# Mutating a minibinder against an NlpC/P60 protein

The target is an NlpC/P60 domain-containing protein from an Actinomycetota bacterium; the sequence may cover just one domain.

Target sequence: MISLVVAGTPAMADSELGVGTEIGASWAPGRLILVSRSEPTMRPIGVSHSPAKAVKYLMELADAKAGGYLGHCLKLADDAYMPKGPRVGSALEQWHRAKDAGVAHPKDPDPPVGAQMFWDPGHYAGHIATYVGDGRAVTNMPDGSVKAIKWRSMNDWGPYLGWASPYYK

The binder is a 76-residue helical minibinder, starting as: DDDEDDDDEDEELMHEFMRIMRKLFKVMRKAGMSKESTDKIYEEILNNKNVKDNKDGVKYLQEKLDRVKAAVKAAQ

Predicted starting complex, target first:
């Protein structure tokens, strides 16, 4: 059981304030709840950053309302992970690469934190955002700003394709 | 917090922009436009200065959609 927590189930530990961490039904009022099941494993390949570090990178950009990513949704998602392996040319290519590698989860509405999420907005580049928890994902907005938004809002932008573990090989 | 109301309005305008964008690309795809032409139009839209102002961006894109629809209809 020990090795299972490699994928970032820090949760059973000392969750700081005695209230919930990632642990599902987490710390209920007045007691500790042990989570017996492991979260689905997301294991990025060919990256320099953990999912937690990637999310931190993205949330810092969102808090700053950073620019510089207009039209570059894939670059934003890639930069969060600082890949050691090759980047591809579009969000749709990243989705297809993840599918070919067996790490895509088509139409799955329950991404783990750090997952790359994909949409088909009708142009050939596609769209990608990174899931940061609490129903939100970080992406570049049409005005160029980086924002954390409710991820289901992007279903208006095009059909949701699913999520994938970051894959750079 | 009421200070977030402006951000909510801007975000909604950005979602409206993306809804119009989706409609535009549906029209272009149905008209049989090539990937190359579609990609160039996408870059044109995102590089247009009006998209930096969310109201101007929505207006710009709605006008572009209307013109493309009219051109497609006129070619039929």
């Amino acid at each position: 059981m020990i090795s299972l927590v490699v994928a970032g189930t820090p949760a059973m530990a000392d969750s700081e304030l005695g209230v919930g961490t990632e642990i599902g039904a987490s710390w209920a009022p007045g007691r500790l709840i042990l989570v017996s099941r492991s979260e689905p494993t997301m294991r990025p390949i060919g990256v320099s950053h953990s999912p937690a570090k990637a999310v931190k990178y993205l949330m810092e950009l969102a808090d700053a309302k950073a620019g510089g990513y207009l039209g570059h949704c894939l670059k934003l998602a890639d930069d969060a992970y600082m890949p050691k392996g090759p980047r591809v040319g579009s969000a749709l290519e990243q989705w297809h690469r993840a599918k070919d590698a067996g790490v895509a989860h088509p139409k799955d509405p329950d991404p783990p934190v750090g997952a790359q999420m994909f949409w088909d907005p009708g142009h050939y580049a596609g769209h990608i955002a990174t899931y940061v928890g609490d129903g939100r994902a970080v992406t570049n907005m049409p005005d160029g700003s980086v924002k954390a938004i409710k991820w289901r809002s992007m279903n208006d932008w095009g059909p949701y394709l699913g999520w994938a573990s970051p894959y750079y090989k | 917090d009421d200070d977030e109301d402006d951000d909510d309005e801007d975000e909604e305008l950005m979602h409206e922009f993306m809804r119009i964008m989706r409609k535009l690309f549906k029209v272009m795809r149905k008209a049989g436009m090539s990937k190359e032409s579609t990609d160039k139009i996408y870059e044109e839209i995102l590089n247009n200065k009006n998209v930096k102002d969310n109201k101007d961006g929505v207006k710009y894109l709605q006008e572009k959609l209307d013109r493309v629809k009219a051109a497609v209809k006129a070619a039929q």

The target's site consists largely of loops, including L70–G71, D120–A125 and P142–D143, alongside strand residues M141, S145 and K147 and helical residues D156 and W157. All structures and outcomes here come from computation, not measurement.

Mutations always refer to the binder. Each mutant is made from, and compared with, the working design, meaning the best so far.

## 1. R22H, F25R, L46V

Binder R22 hydrogen-bonds to the target's N155 backbone and lies against W157 and G158. Binder F25 meets target G122 and H123, and L46 meets target G71. Are these mutations favourable?

Result: No, they are predicted to be strongly unfavourable. No reliable bound arrangement emerges, so contacts cannot identify the cause.

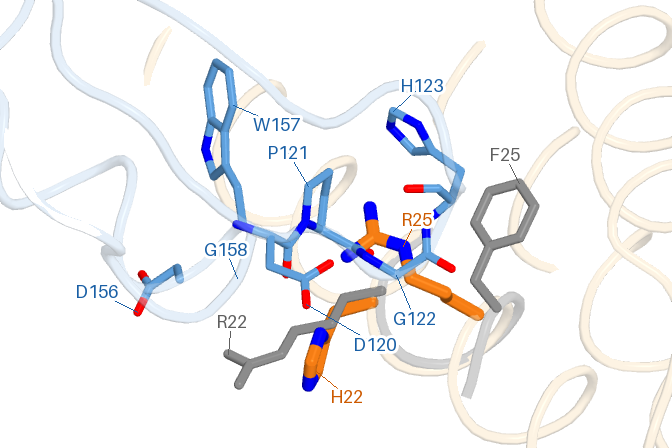
R22H and F25R are overlaid on the earlier pose near target H123 and W157, with old side chains gray, new ones orange and target residues blue. Here and below, any dashes link polar atoms that lie close in one sampled model; only those that persist from model to model count as bonds in the text.

## 2. E11S, F25Y

In helix 1, E11 forms a salt bridge with target K147, and F25 rests on target G122 and H123. Where does this mutant stand?

Result: Far behind the working design in predicted binding, with no dependable placement. Losing the charge pair or adding a ring hydroxyl could be responsible.

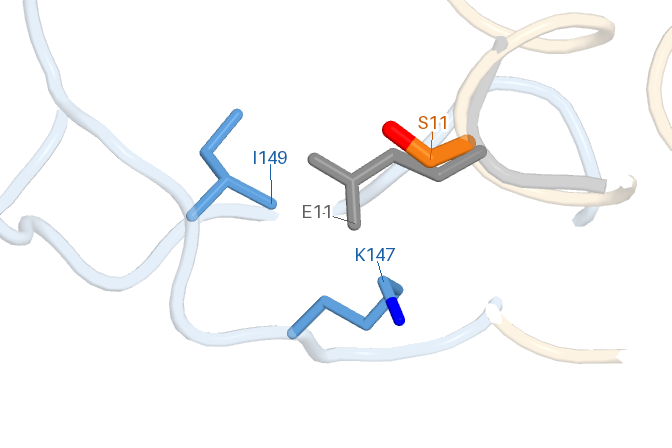
E11S is overlaid on the earlier pose beside target K147 and I149.

## 3. R19M, F25Y, V51A

Binder R19 pairs with target D156, F25 meets target G122 and H123, and loop residue V51 grazes target L70, P142 and D143. Would binding be weaker or stronger?

Result: Much weaker, the prediction says, and the binder's position is uncertain. F25Y recurs, but methionine's inability to form a salt bridge may also matter.

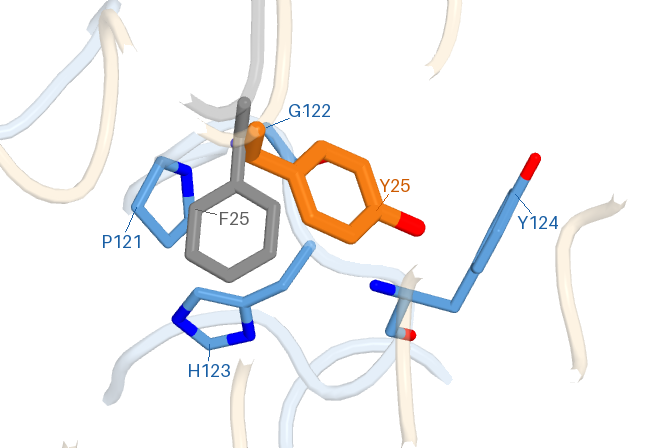
F25Y is overlaid on the earlier pose near target P121–Y124.

## 4. M14Q, N54A

Binder M14 lies against target M141, P142 and D143, while N54 in helix 3 brushes that same aspartate. Is this pair favourable?

Result: No, it is computed to be highly unfavourable. Without a trustworthy complex, contacts offer no explanation.

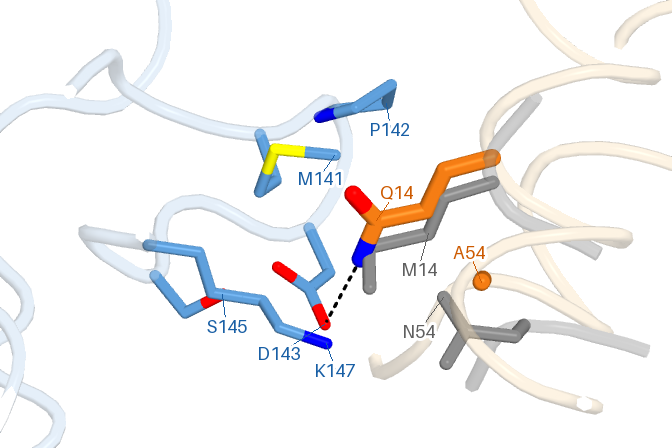
M14Q and N54A appear with target M141–D143, S145 and K147.

## 5. M14L, F25Y, K35L, D39G

Binder M14 covers target M141–D143, and F25 covers target G122 and H123. In helix 2, K35 leans on target Y124, which D39 only grazes. Where does this mutant rank?

Result: Far behind, as modelled, with no settled docking. Glycine may destabilise helix 2, although any of the four mutations could contribute.

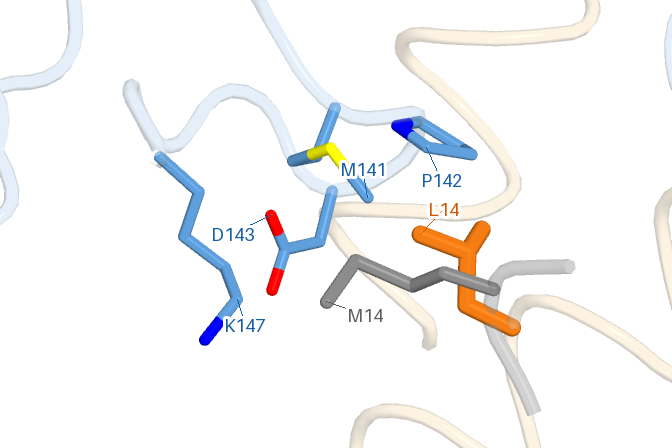
M14L is overlaid on the earlier pose near target M141–D143 and K147.

## 6. M14L, M18W, Y42T

Binder M14 contacts target M141–D143, M18 spans target P142 and W157, and Y42 meets target H123. Would this mutant bind more weakly or more strongly?

Result: Far more weakly, by prediction, and it cannot be placed reliably. Tryptophan might crowd the interface, while threonine might fall short of target H123.

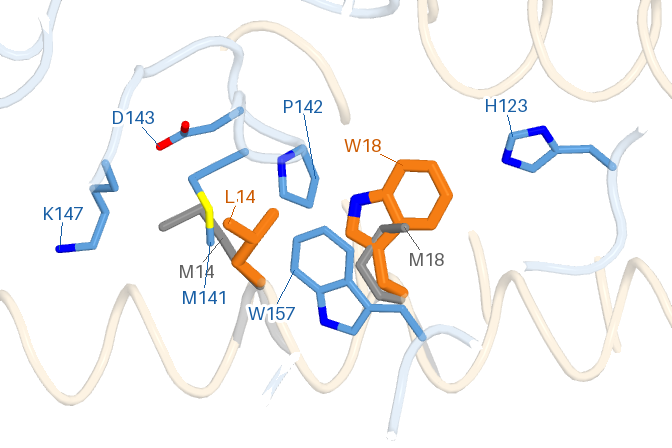
M14L and M18W are overlaid on the earlier pose near target H123, P142 and W157.

## 7. M14Q, R19K, R22H, A75L

Binder M14 sits on target M141–D143, R19 pairs with target D156, and R22 reaches target N155, W157 and G158. In helix 3, A75 makes no lasting contact. Is this combination favourable?

Result: Yes, it is predicted to be strongly favourable, and all four mutations enter the working design. Q14 still rests on target M141 and P142 while hydrogen-bonding to D143 and K147, plausibly because its amide both donates and accepts hydrogen bonds. K19 touches target D156 without a salt bridge, H22 fits against target P121, W157 and G158, and L75 has no steady partner.

M14Q and R22H each appear in an earlier losing mutant, so their surroundings seem to matter, and no single mutation earns the credit.

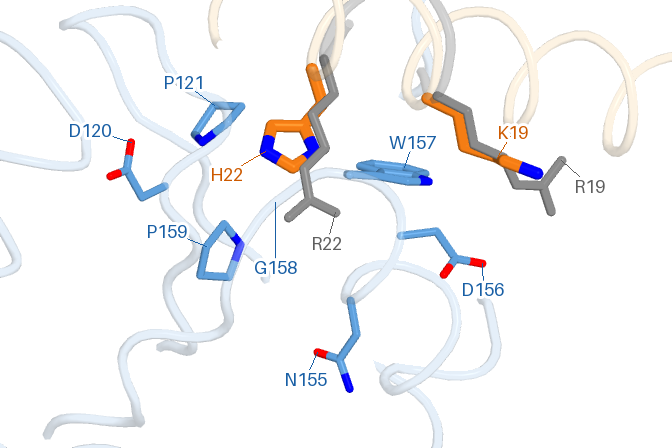
R22H and R19K appear with target P121, D156, W157 and G158.

## 8. R29L, L46I

Binder R29 now forms a salt bridge with target D120 and a hydrogen bond to the G122 backbone. Binder L46 touches target G71. Where does this mutant stand?

Result: Behind the working design in predicted binding. L29 merely brushes target G122, and I46 grazes target L70. Lost polar contacts, looser packing or both may explain it.

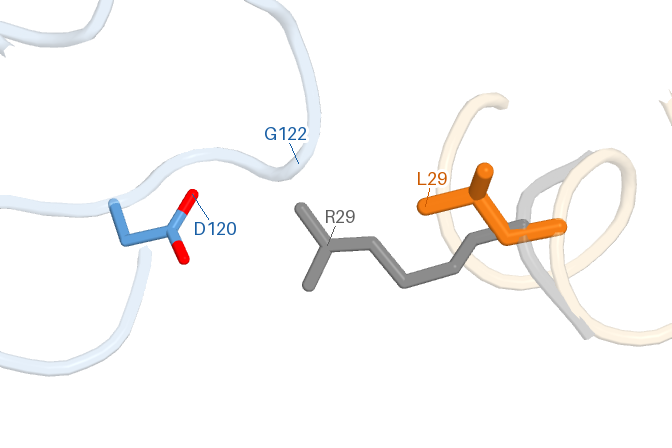
R29L appears beside target D120 and G122.

## 9. Q14L, F17L, R29T

Binder Q14 hydrogen-bonds to target D143 and K147, F17 rests on target P142, and R29 engages target D120 and G122. Would binding weaken or strengthen?

Result: It is expected to weaken greatly. L14 and L17 still touch target P142, and T29 meets target H123, but the binder shifts and its Y42 leaves that histidine. Losing the polar bonds at positions 14 and 29 probably outweighs the packing gained elsewhere.

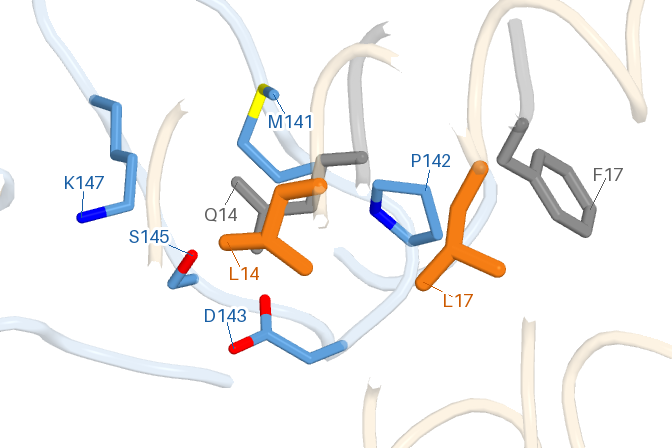
Q14L and F17L appear with target M141–D143, S145 and K147.

## 10. F17L, M21F, D39L

Binder F17 lies on target P142, M21 in helix 1 has no steady target partner, and D39 skims target Y124. Are these mutations favourable?

Result: No, they are modelled as very unfavourable, leaving no credible docking. Both F17L mutants lose, hinting that an aromatic ring suits the proline, though neither isolates that mutation.

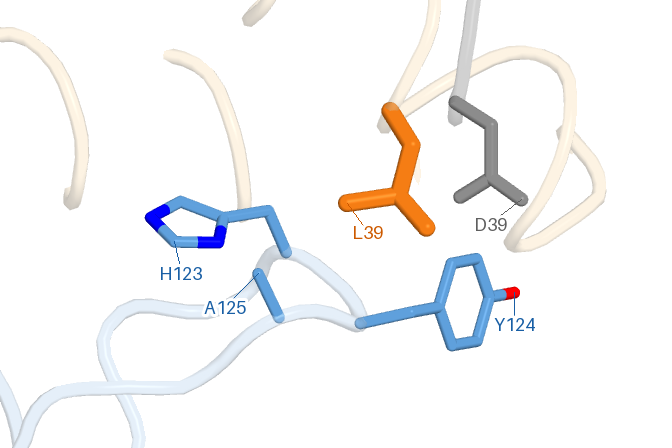
D39L is overlaid on the earlier pose near target H123–A125.

## 11. K35Q, D39N

In helix 2, K35 lies against target Y124, while D39 hardly reaches it. Where does this mutant rank?

Result: Ahead in predicted binding, so both mutations are kept. N39 now rests on target Y124 and Q35 only grazes it, while binder R29 loses its salt bridge to target D120. A neutral amide at position 39 may suit the aromatic ring better than a carboxylate does.

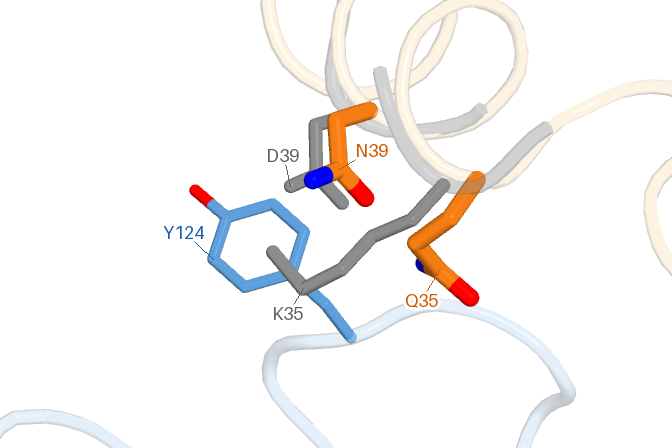
D39N and K35Q appear beside target Y124.

## 12. D6E, G57M

Neither D6 in helix 1 nor G57 in helix 3 touches the target consistently. Would this mutant bind more weakly or more strongly?

Result: Much more weakly, as computed. Neither new residue makes steady contact, but binder Q14 loses hydrogen bonds to target S145 and K147 while gaining one to the D143 backbone. Binder N54 also loses its bond to target D143, so the harm appears indirect.

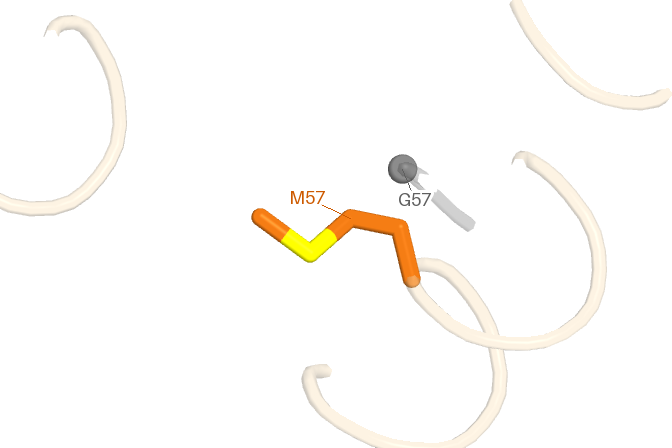
G57M is shown with no target residue near enough to draw.

## 13. R29K, T38V, D56Q

Binder R29 now only skims target G122, while T38 in helix 2 and D56 in helix 3 lack steady contacts. Is this set favourable?

Result: Yes, it is predicted to be favourable, and all three mutations carry forward. K29 hydrogen-bonds to the backbone of target G122, which V38 grazes and binder F25 no longer rests on. Q56 has no lasting contact. Binder Q35 and N39 gain hydrogen bonds to the target backbone at G122 and Y124, respectively. A closer hold on this loop is the likely benefit.

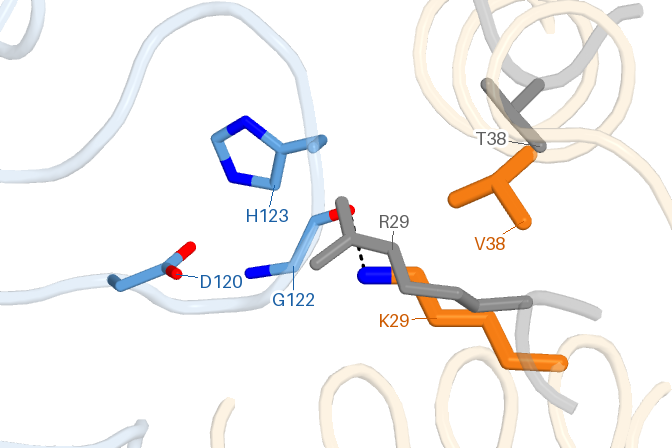
R29K and T38V appear with target D120, G122 and H123.

## 14. D6E, G57M

Binder D6 and G57 still lack steady target contacts. Where does this pair stand against the updated working design?

Result: Behind it, by prediction. M57 reaches target P142, but binder Q14 again loses its bonds to target S145 and K147, and binder K52 leaves target L70. The repeated loss suggests that those glutamine bonds matter.

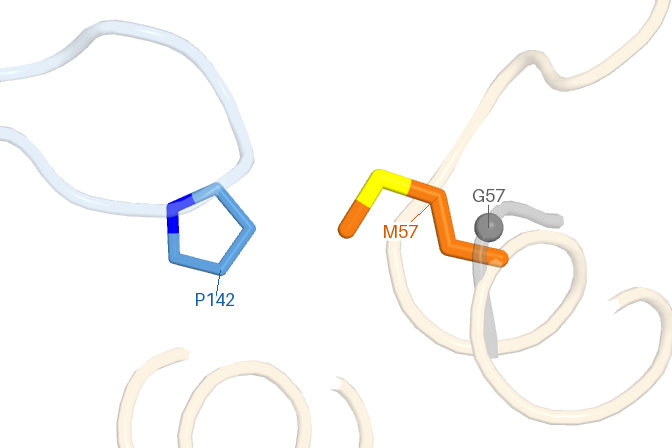
G57M appears beside target P142.

## 15. K19R, H22R

Binder K19 touches target D156, and H22 sits against target P121, W157 and G158. Would restoring both starting arginines weaken or strengthen binding?

Result: Predicted binding weakens sharply, with no reliable placement. At least one of K19 and H22 therefore matters here, perhaps because a smaller side chain fits better, although the starting design does dock with both arginines.

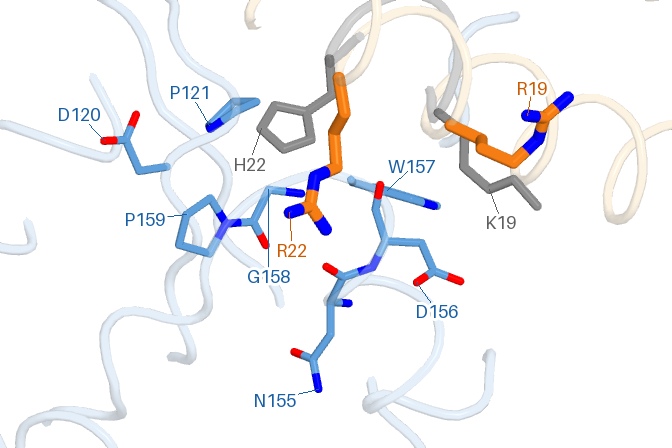
H22R and K19R are overlaid on the earlier pose near target P121, D156 and W157.

## What this target wants

Mutant 13 is the best overall, with a confidently modelled interface and far better predicted binding than the start. It carries M14Q, R19K, R22H, R29K, K35Q, T38V, D39N, D56Q and A75L.

Final sequence: DDDEDDDDEDEELQHEFMKIMHKLFKVMKKAGMSQESVNKIYEEILNNKNVKDNKQGVKYLQEKLDRVKAAVKALQ

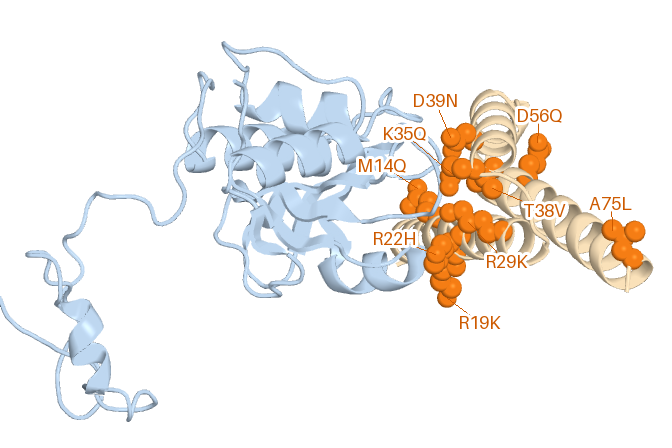
The final complex shows the target in pale blue and the binder in pale orange, with mutated side chains as orange spheres.

Along binder helix 1, the predictions favour an amide at position 14 that bonds to target D143, S145 and K147, together with lysine at 19 and histidine at 22 beside target D156 and W157. They retain hydrophobic F17 and M18 on target P142, and F25 on target H123. Binder D7 and E11 pair with target K65 and K147, and binder H15 bonds to target W157, though D7 and H15 go untested.

At the target's G122–Y124 loop, the predictions favour backbone hydrogen bonds from lysine at 29 and amides at 35 and 39, with binder Y42 and E43 also contacting the loop.

They disfavour combinations that replace F17 or F25, put leucine at 14, shorten position 29 to leucine or threonine, restore both arginines at 19 and 22, or disturb Q14's hydrogen bonds. Since every mutant carries several mutations, these preferences for individual residues remain inferences.